User: Which surface of the target does this binder cover? The target is a putative gamma-glutamylcyclotransferase, possibly one domain of it.

Target: MENKNKLFIYGTLIDPEIQELVWGRKIKGTADILKGYKKSKIKIDGAIYPLIVLSKNGKVEGLVIKVTDDELKKIDKYETDSYKRIEVDLESRKSAWVYVKNY

Starting minibinder: SRREAELRRLLRELIEAAIREINLSPEEERKLRRYERKLRKRFNYGKLIALYYFLKKNGAGEEPMELFRRLFALKMEIDYEENQ

Modelled complex:
Amino acid sequence: MENKNKLFIYGTLIDPEIQELVWGRKIKGTADILKGYKKSKIKIDGAIYPLIVLSKNGKVEGLVIKVTDDELKKIDKYETDSYKRIEVDLESRKSAWVYVKNY
Amino acid sequence: SRREAELRRLLRELIEAAIREINLSPEEERKLRRYERKLRKRFNYGKLIALYYFLKKNGAGEEPMELFRRLFALKMEIDYEENQ
């Protein structure tokens, strides 16, 4: 399987143990920054979910990882219908997917 | 469904293994049983991850952690197949 997709992660997927649970392997990421957003969190049914929201002067620190199409499908299931993928440009000038709240 | 019944069975087995193995305070045991009740109502990944960290924090050994991994894998498999 080829690692074709860049994904910017900022929440639970940063943890390699969670990565292993979701798609079966640990991936080293490269530090990067997403401008125009800030980290937030939402509590649903007693659980806290990380998210990012638009913020004119905000920034989110995270990691860029490379994942296969199949791995991205697994991540879509893990994020459920509560999140959607959008493509963004990072401070490093890399293009990557990122999950944002699906309102 | 048969697969959802299997999820509930694995969850029960996990909770019982954790209670047998870990010397939980009464408060910690109540928290663990609340995780069980919430997950039985609706399996969501946020609650599963919170349970994972609770188990690790409390020193869960090989049996509960393997049961957790099997439970998580089954949930992923069900979700992946339902959207093919």

Advisor: It covers a helical patch where the target's hydrophobic Ile18, Leu21, Val22 and Tyr78 are bordered by Asp15, Glu17, Lys73, Lys74 and Lys77. The binder's third and fourth helices lie across it, while binder residues 38, 44 and 47 reach toward the target's Asp45 and Tyr49. All structures and outcomes here are computed, with no experimental check. Each step alters the template, the best design so far.

User: What happens with the binder's arginine 69 to methionine and methionine 76 to alanine?

Advisor: Computed binding goes down sharply, and no reliable pose emerges. In the template, Arg69 rests against the target's Leu21, and Met76 against its Val22 and Lys74. Alanine probably cannot fill methionine's space, though either replacement could be responsible.

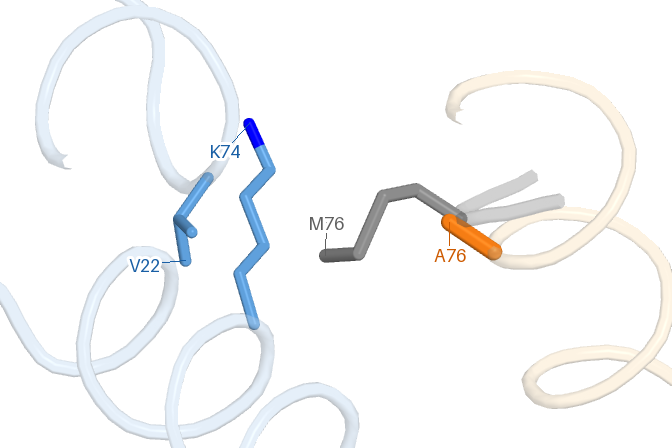
Methionine 76 to alanine near target Val22 and Lys74, with the old side chain gray, the new orange and target residues blue. These views use one predicted model apiece and draw its polar contacts as dashes; the text follows the consensus of the predictions, so the two can differ.

User: And isoleucine 49 to leucine, aspartate 79 to glycine and tyrosine 80 to phenylalanine?

Advisor: This is a poorer predicted binder. Leu49 keeps the target's Ile18 but loses its Tyr78, Gly79 lets go of its Lys77, and Phe80 shifts from its Lys73 and Lys74 to Lys77. Glycine may also loosen the helix.

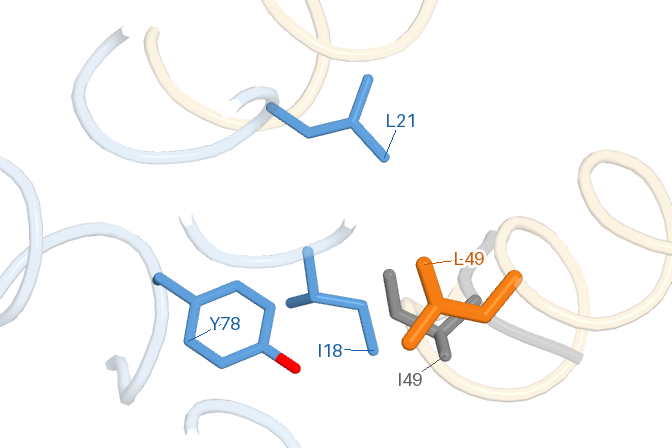
Isoleucine 49 to leucine beside target Ile18, Leu21 and Tyr78.

User: What about lysine 47 to tyrosine with tyrosine 80 to asparagine?

Advisor: Computed binding is about level, so the template stays. Position 47 trades a hydrogen bond to the target's Asp45 backbone for packing on its Ala47. Asn80 gives up the target's Lys73 and Lys74 and only grazes Lys77. Gains and losses may cancel.

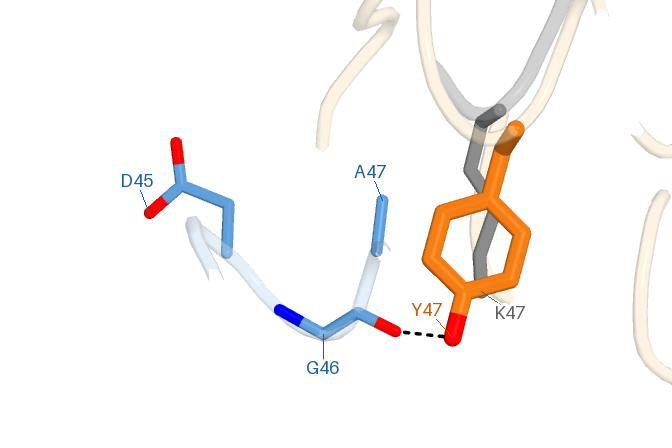
Lysine 47 to tyrosine beside target Asp45, Gly46 and Ala47.

User: Tyrosine 53 to arginine and asparagine 83 to threonine?

Advisor: The pair is predicted to destabilize the complex. Tyr53 hydrogen-bonds to the target's Asp15 and covers its Ile18, whereas arginine, despite its complementary charge, merely brushes Asp15. Thr83 also loses the target's Lys77.

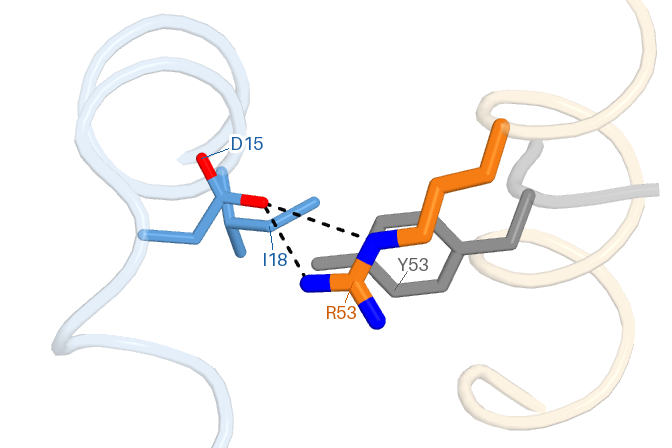
Tyrosine 53 to arginine near target Asp15 and Ile18.

User: Suppose tyrosine 53 to arginine comes with tyrosine 52 to phenylalanine and phenylalanine 72 to valine?

Advisor: That is expected to be a much weaker binder, with no dependable pose. The original rings together cover the target's Ile18, Leu21, Val22 and Tyr78, so removing two plausibly strips too much hydrophobic packing.

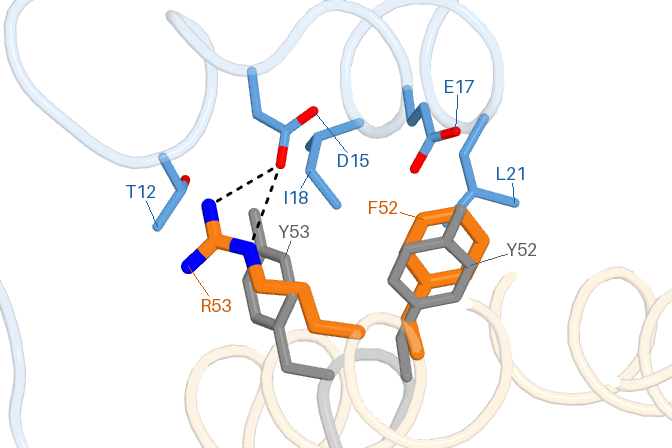
Tyrosine 52 to phenylalanine and tyrosine 53 to arginine near target Asp15, Glu17, Ile18 and Leu21.

User: How about arginine 69 to glutamine, phenylalanine 72 to methionine and tyrosine 80 to phenylalanine?

Advisor: Computed binding falls steeply. Gln69 hardly reaches the target's Leu21, Met72 holds its Leu21 and Tyr78 but misses Val22, and Phe80 leaves its Lys73 and Lys74. These losses along the fourth helix may add up.

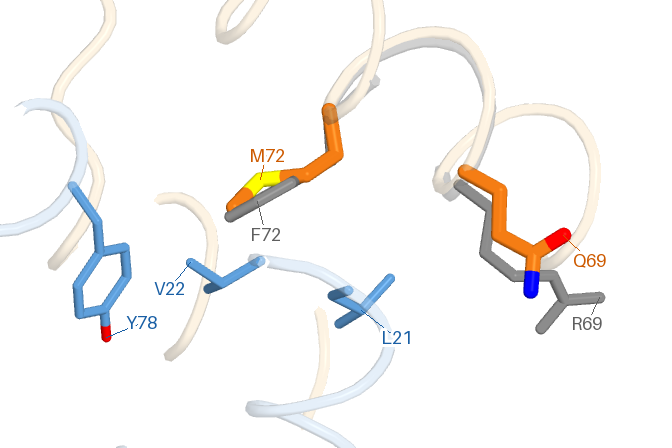
Phenylalanine 72 to methionine and arginine 69 to glutamine beside target Leu21, Val22 and Tyr78.

User: Lysine 38 to arginine, tyrosine 80 to phenylalanine and asparagine 83 to lysine?

Advisor: Predicted binding is essentially unchanged, and none is kept. Arg38 loses the salt bridge to the target's Asp45, but the binder's Arg42 supplies one. Phe80 lies against the target's Lys74 and Lys77. Lys83 still touches Lys77, though it brings like charges together.

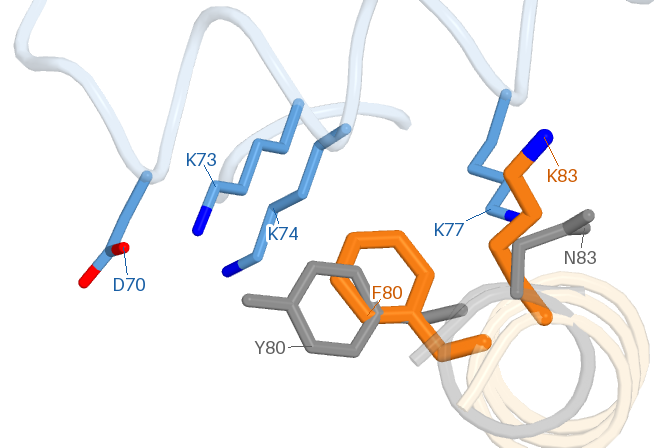
Tyrosine 80 to phenylalanine and asparagine 83 to lysine near target Lys73, Lys74 and Lys77.

User: What of lysine 47 to tyrosine, lysine 56 to alanine and phenylalanine 72 to methionine?

Advisor: The result is a far poorer predicted binder. Tyr47 keeps the backbone hydrogen bond and adds packing on the target's Gly46 and Ala47, but Met72 again misses its Val22. The target's Glu17 loses both its salt bridge to Lys56 and its hydrogen bond to Tyr52, a likely cost.

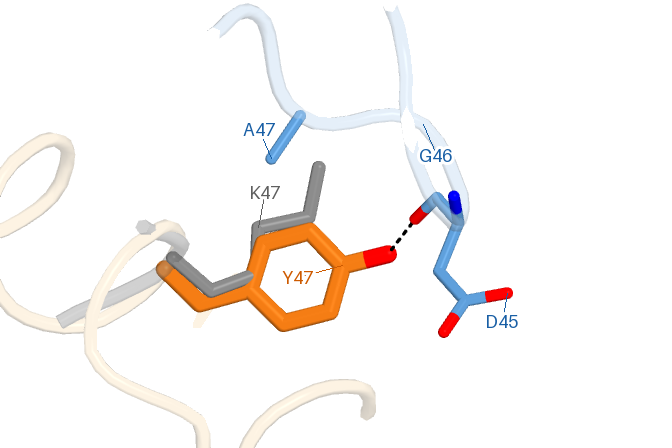
Lysine 47 to tyrosine with target Asp45, Gly46 and Ala47.

User: And lysine 38 to arginine, tyrosine 45 to alanine and phenylalanine 68 to tryptophan?

Advisor: These are predicted to destabilize the complex severely, leaving its pose uncertain. Alanine removes a ring that lies on the target's Lys77 and Tyr78, and tryptophan may be too bulky where Phe68 meets its Leu21. Arg38 seems less suspect, having appeared in a neutral step.

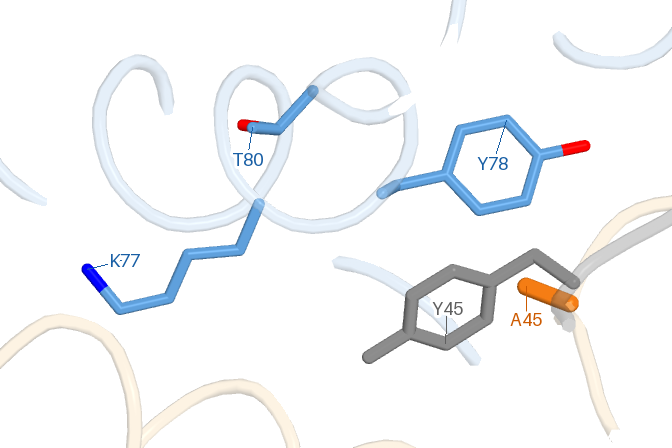
Tyrosine 45 to alanine near target Lys77, Tyr78 and Thr80.

User: Arginine 69 to histidine, phenylalanine 72 to arginine and asparagine 83 to glycine?

Advisor: Computed binding drops heavily, and the binder cannot be placed with confidence. Arg72 would push a charge among the target's Leu21, Val22 and Tyr78, which is probably costly, although the other replacements may contribute.

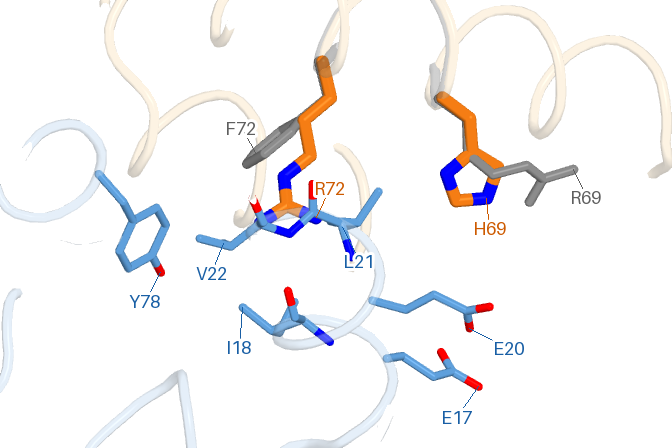
Phenylalanine 72 to arginine and arginine 69 to histidine, overlaid on the template's pose near target Leu21, Val22 and Tyr78.

User: What does lysine 47 to leucine do alongside phenylalanine 72 to methionine?

Advisor: Computed binding holds roughly steady, and the template stands. Leu47 swaps the backbone hydrogen bond for contact with the target's Ala47, while Met72 retains its Leu21 and Tyr78. Methionine here therefore seems insufficient to explain the earlier large drops.

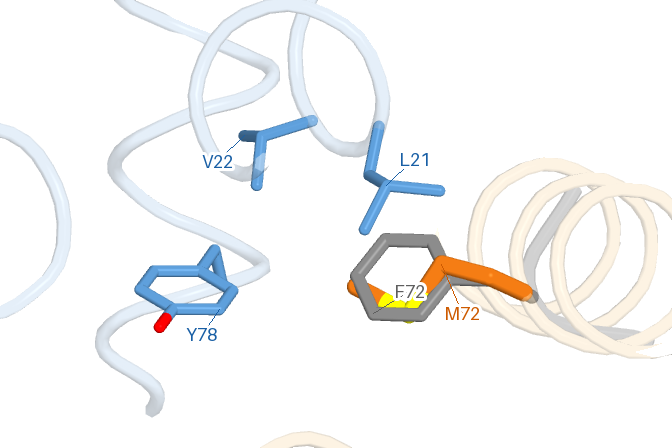
Phenylalanine 72 to methionine beside target Leu21, Val22 and Tyr78.

User: Phenylalanine 43 to methionine, lysine 47 to valine and tyrosine 52 to phenylalanine?

Advisor: This is a better predicted binder and becomes the template. Phe52 still covers the target's Glu17, Ile18 and Leu21, without the hydrogen bond to Glu17. Val47 skims its Asp45 and Tyr49, and position 43 has no lasting contact before or after. The binder's Gly46 backbone gains a hydrogen bond to the target's Tyr49, but that also occurs in rejected designs, so the contacts don't clearly explain the gain.

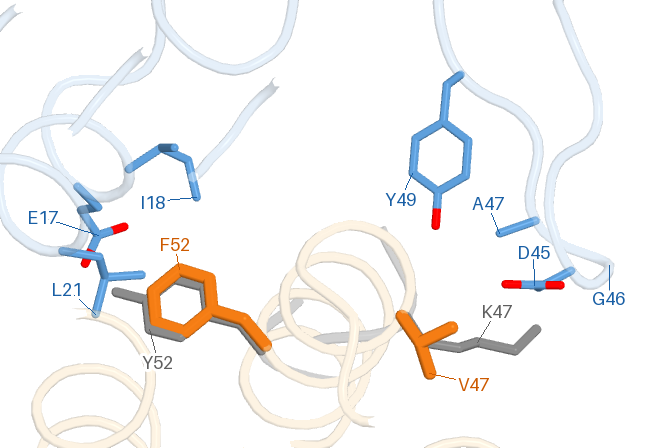
Tyrosine 52 to phenylalanine and lysine 47 to valine near target Glu17, Ile18, Leu21, Asp45 and Tyr49.

User: Then lysine 56 to asparagine, phenylalanine 68 to leucine and tyrosine 80 to histidine?

Advisor: The design is expected to bind much more weakly. Asn56 loses the salt bridge to the target's Glu17, and Leu68 scarcely meets its Leu21. In this template Tyr80 hydrogen-bonds to the target's Asp70 and lies along its Lys73 and Lys74; histidine does neither.

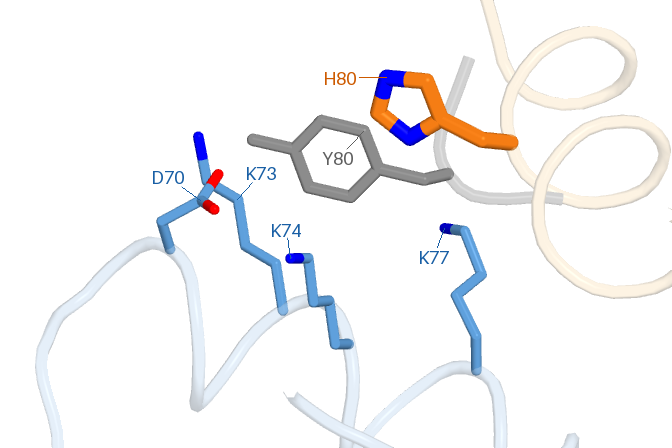
Tyrosine 80 to histidine near target Asp70, Lys73, Lys74 and Lys77.

User: Tyrosine 45 to valine, methionine 76 to glutamine and tyrosine 80 to asparagine?

Advisor: Computed binding goes down. Val45 keeps the target's Tyr78 but not its Lys77. Gln76 exchanges packing on the target's Val22 and Lys74 for a hydrogen bond to the Val22 backbone, and Asn80 reaches only Lys77. The new bond apparently cannot repay the lost packing.

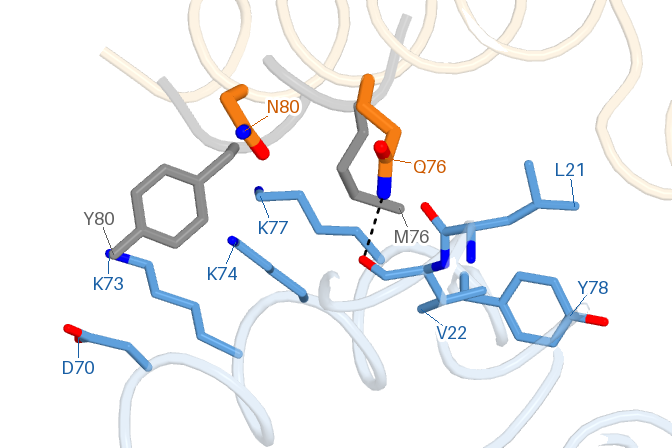
Methionine 76 to glutamine and tyrosine 80 to asparagine near target Val22, Asp70, Lys74 and Lys77.

User: What about arginine 69 to serine with phenylalanine 72 to tyrosine?

Advisor: They are predicted to destabilize the complex greatly, with no trustworthy pose. Tyrosine may bury a hydroxyl among the target's Leu21, Val22 and Tyr78. Arg69 only grazes Leu21 in this template, yet every step replacing it fares badly, so it may matter too.

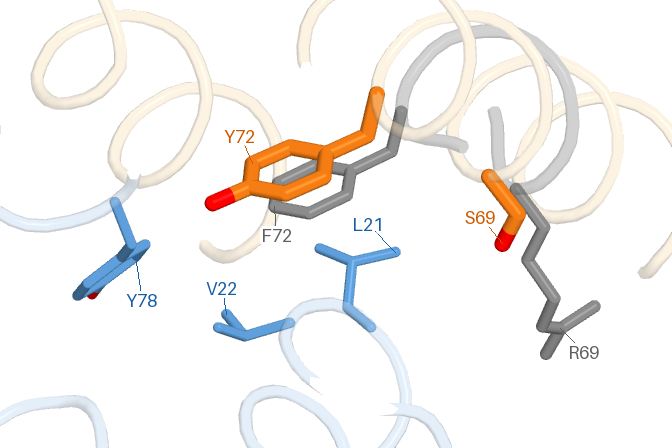
Phenylalanine 72 to tyrosine and arginine 69 to serine beside target Leu21, Val22 and Tyr78.

User: Lysine 38 to isoleucine and asparagine 83 to aspartate?

Advisor: Computed binding goes up, and both enter the template. Asn83 has no stable contact by now, whereas aspartate forms a salt bridge with the target's Lys77. Ile38 gives up a hydrogen bond to the target's Asp45 backbone. The charge pair is the likelier benefit, though it isn't tested alone.

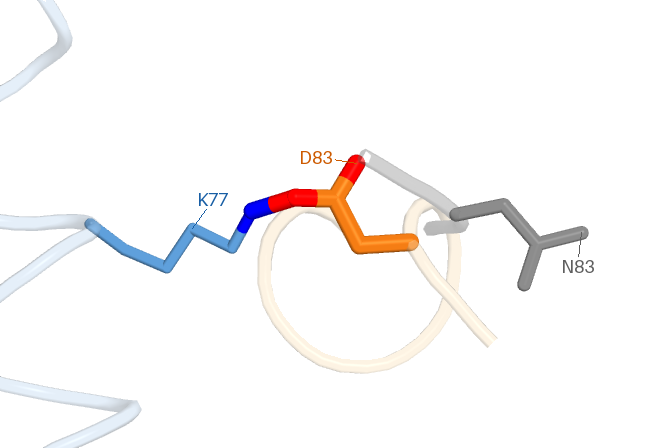
Asparagine 83 to aspartate beside target Lys77.

User: And tyrosine 45 to threonine with phenylalanine 68 to asparagine?

Advisor: This is a much poorer predicted binder. Thr45 loses the target's Lys77 and only brushes its Tyr78, while Asn68 leaves its Leu21. Small polar side chains seem unable to cover what the rings do.

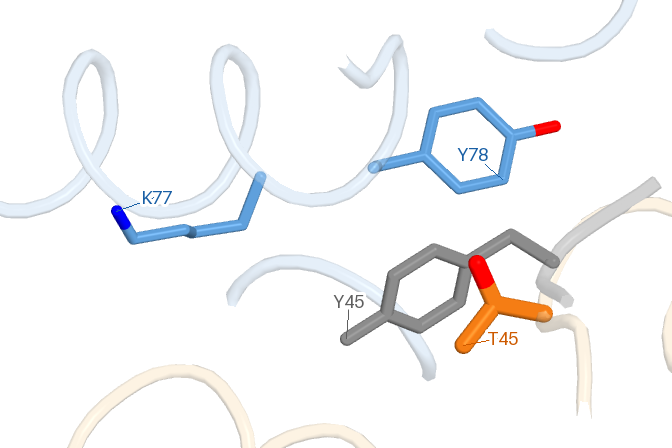
Tyrosine 45 to threonine near target Lys77 and Tyr78.

User: Asparagine 44 to tyrosine and aspartate 83 to tryptophan?

Advisor: A weaker binder is expected. Like the asparagine, Tyr44 makes only glancing contacts, here with the target's Asp45, Tyr49 and Asp81. Trp83 rests on the target's Lys77 without a salt bridge, which fits the idea that negative charge helps there.

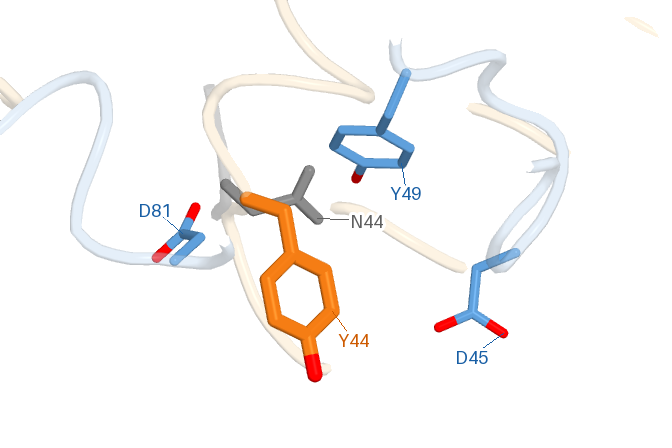
Asparagine 44 to tyrosine near target Asp45, Tyr49 and Asp81.

User: How about arginine 34 to tyrosine, tyrosine 53 to phenylalanine and aspartate 79 to lysine?

Advisor: Computed binding declines sharply. Position 34 stays clear of the target. Phe53 still covers the target's Ile18 but cannot hydrogen-bond to its Asp15, and Lys79 loses contact with its Lys77, perhaps through repulsion. Tyr80's bond to the target's Asp70 also disappears.

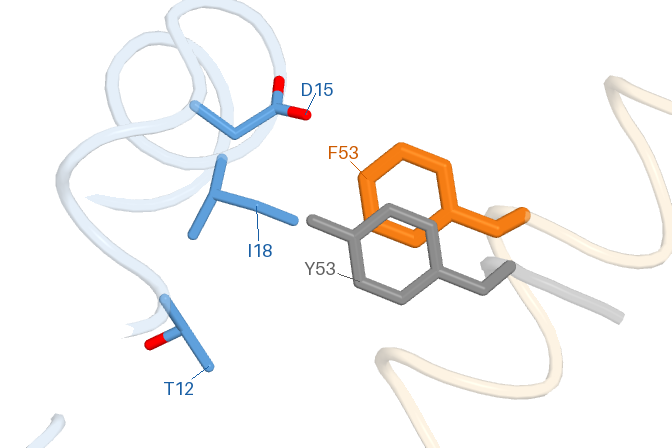
Tyrosine 53 to phenylalanine near target Thr12, Asp15 and Ile18.

User: Which design comes out best, and what does this target want?

Advisor: The best carries lysine 38 to isoleucine, phenylalanine 43 to methionine, lysine 47 to valine, tyrosine 52 to phenylalanine and asparagine 83 to aspartate. It is a far better predicted binder than the start, with a confidently modelled interface.

Its sequence: SRREAELRRLLRELIEAAIREINLSPEEERKLRRYERILRKRMNYGVLIALFYFLKKNGAGEEPMELFRRLFALKMEIDYEEDQ

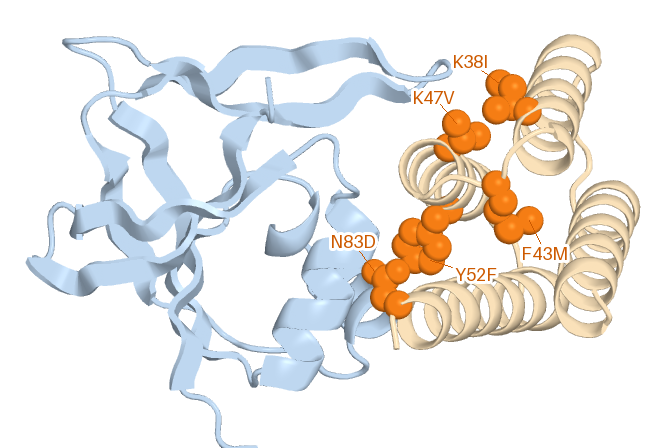
The final complex, with the target pale blue, the binder pale orange and side chains differing from the start as orange spheres.

With replacements always grouped, individual roles remain inferences. The predictions favor hydrophobic binder residues over the target's Ile18, Leu21, Val22 and Tyr78: Ile49, Phe52, Phe68 and Phe72, with methionine apparently tolerable at 72. Tyr45 and Met76 extend that packing onto the target's lysines.

Around the rim they favor complementary polar groups: Tyr53 for the target's Asp15, Lys56 for its Glu17, Tyr80 for its Asp70, and Asp79 and Asp83 beside its Lys77. Binder positions 38 and 47 appear more permissive. The predictions argue against shrinking 45, 68 or 76, putting charge or a hydroxyl at 72, removing the charges at 56 or 79, and replacing Arg69, whose role the contacts leave unclear.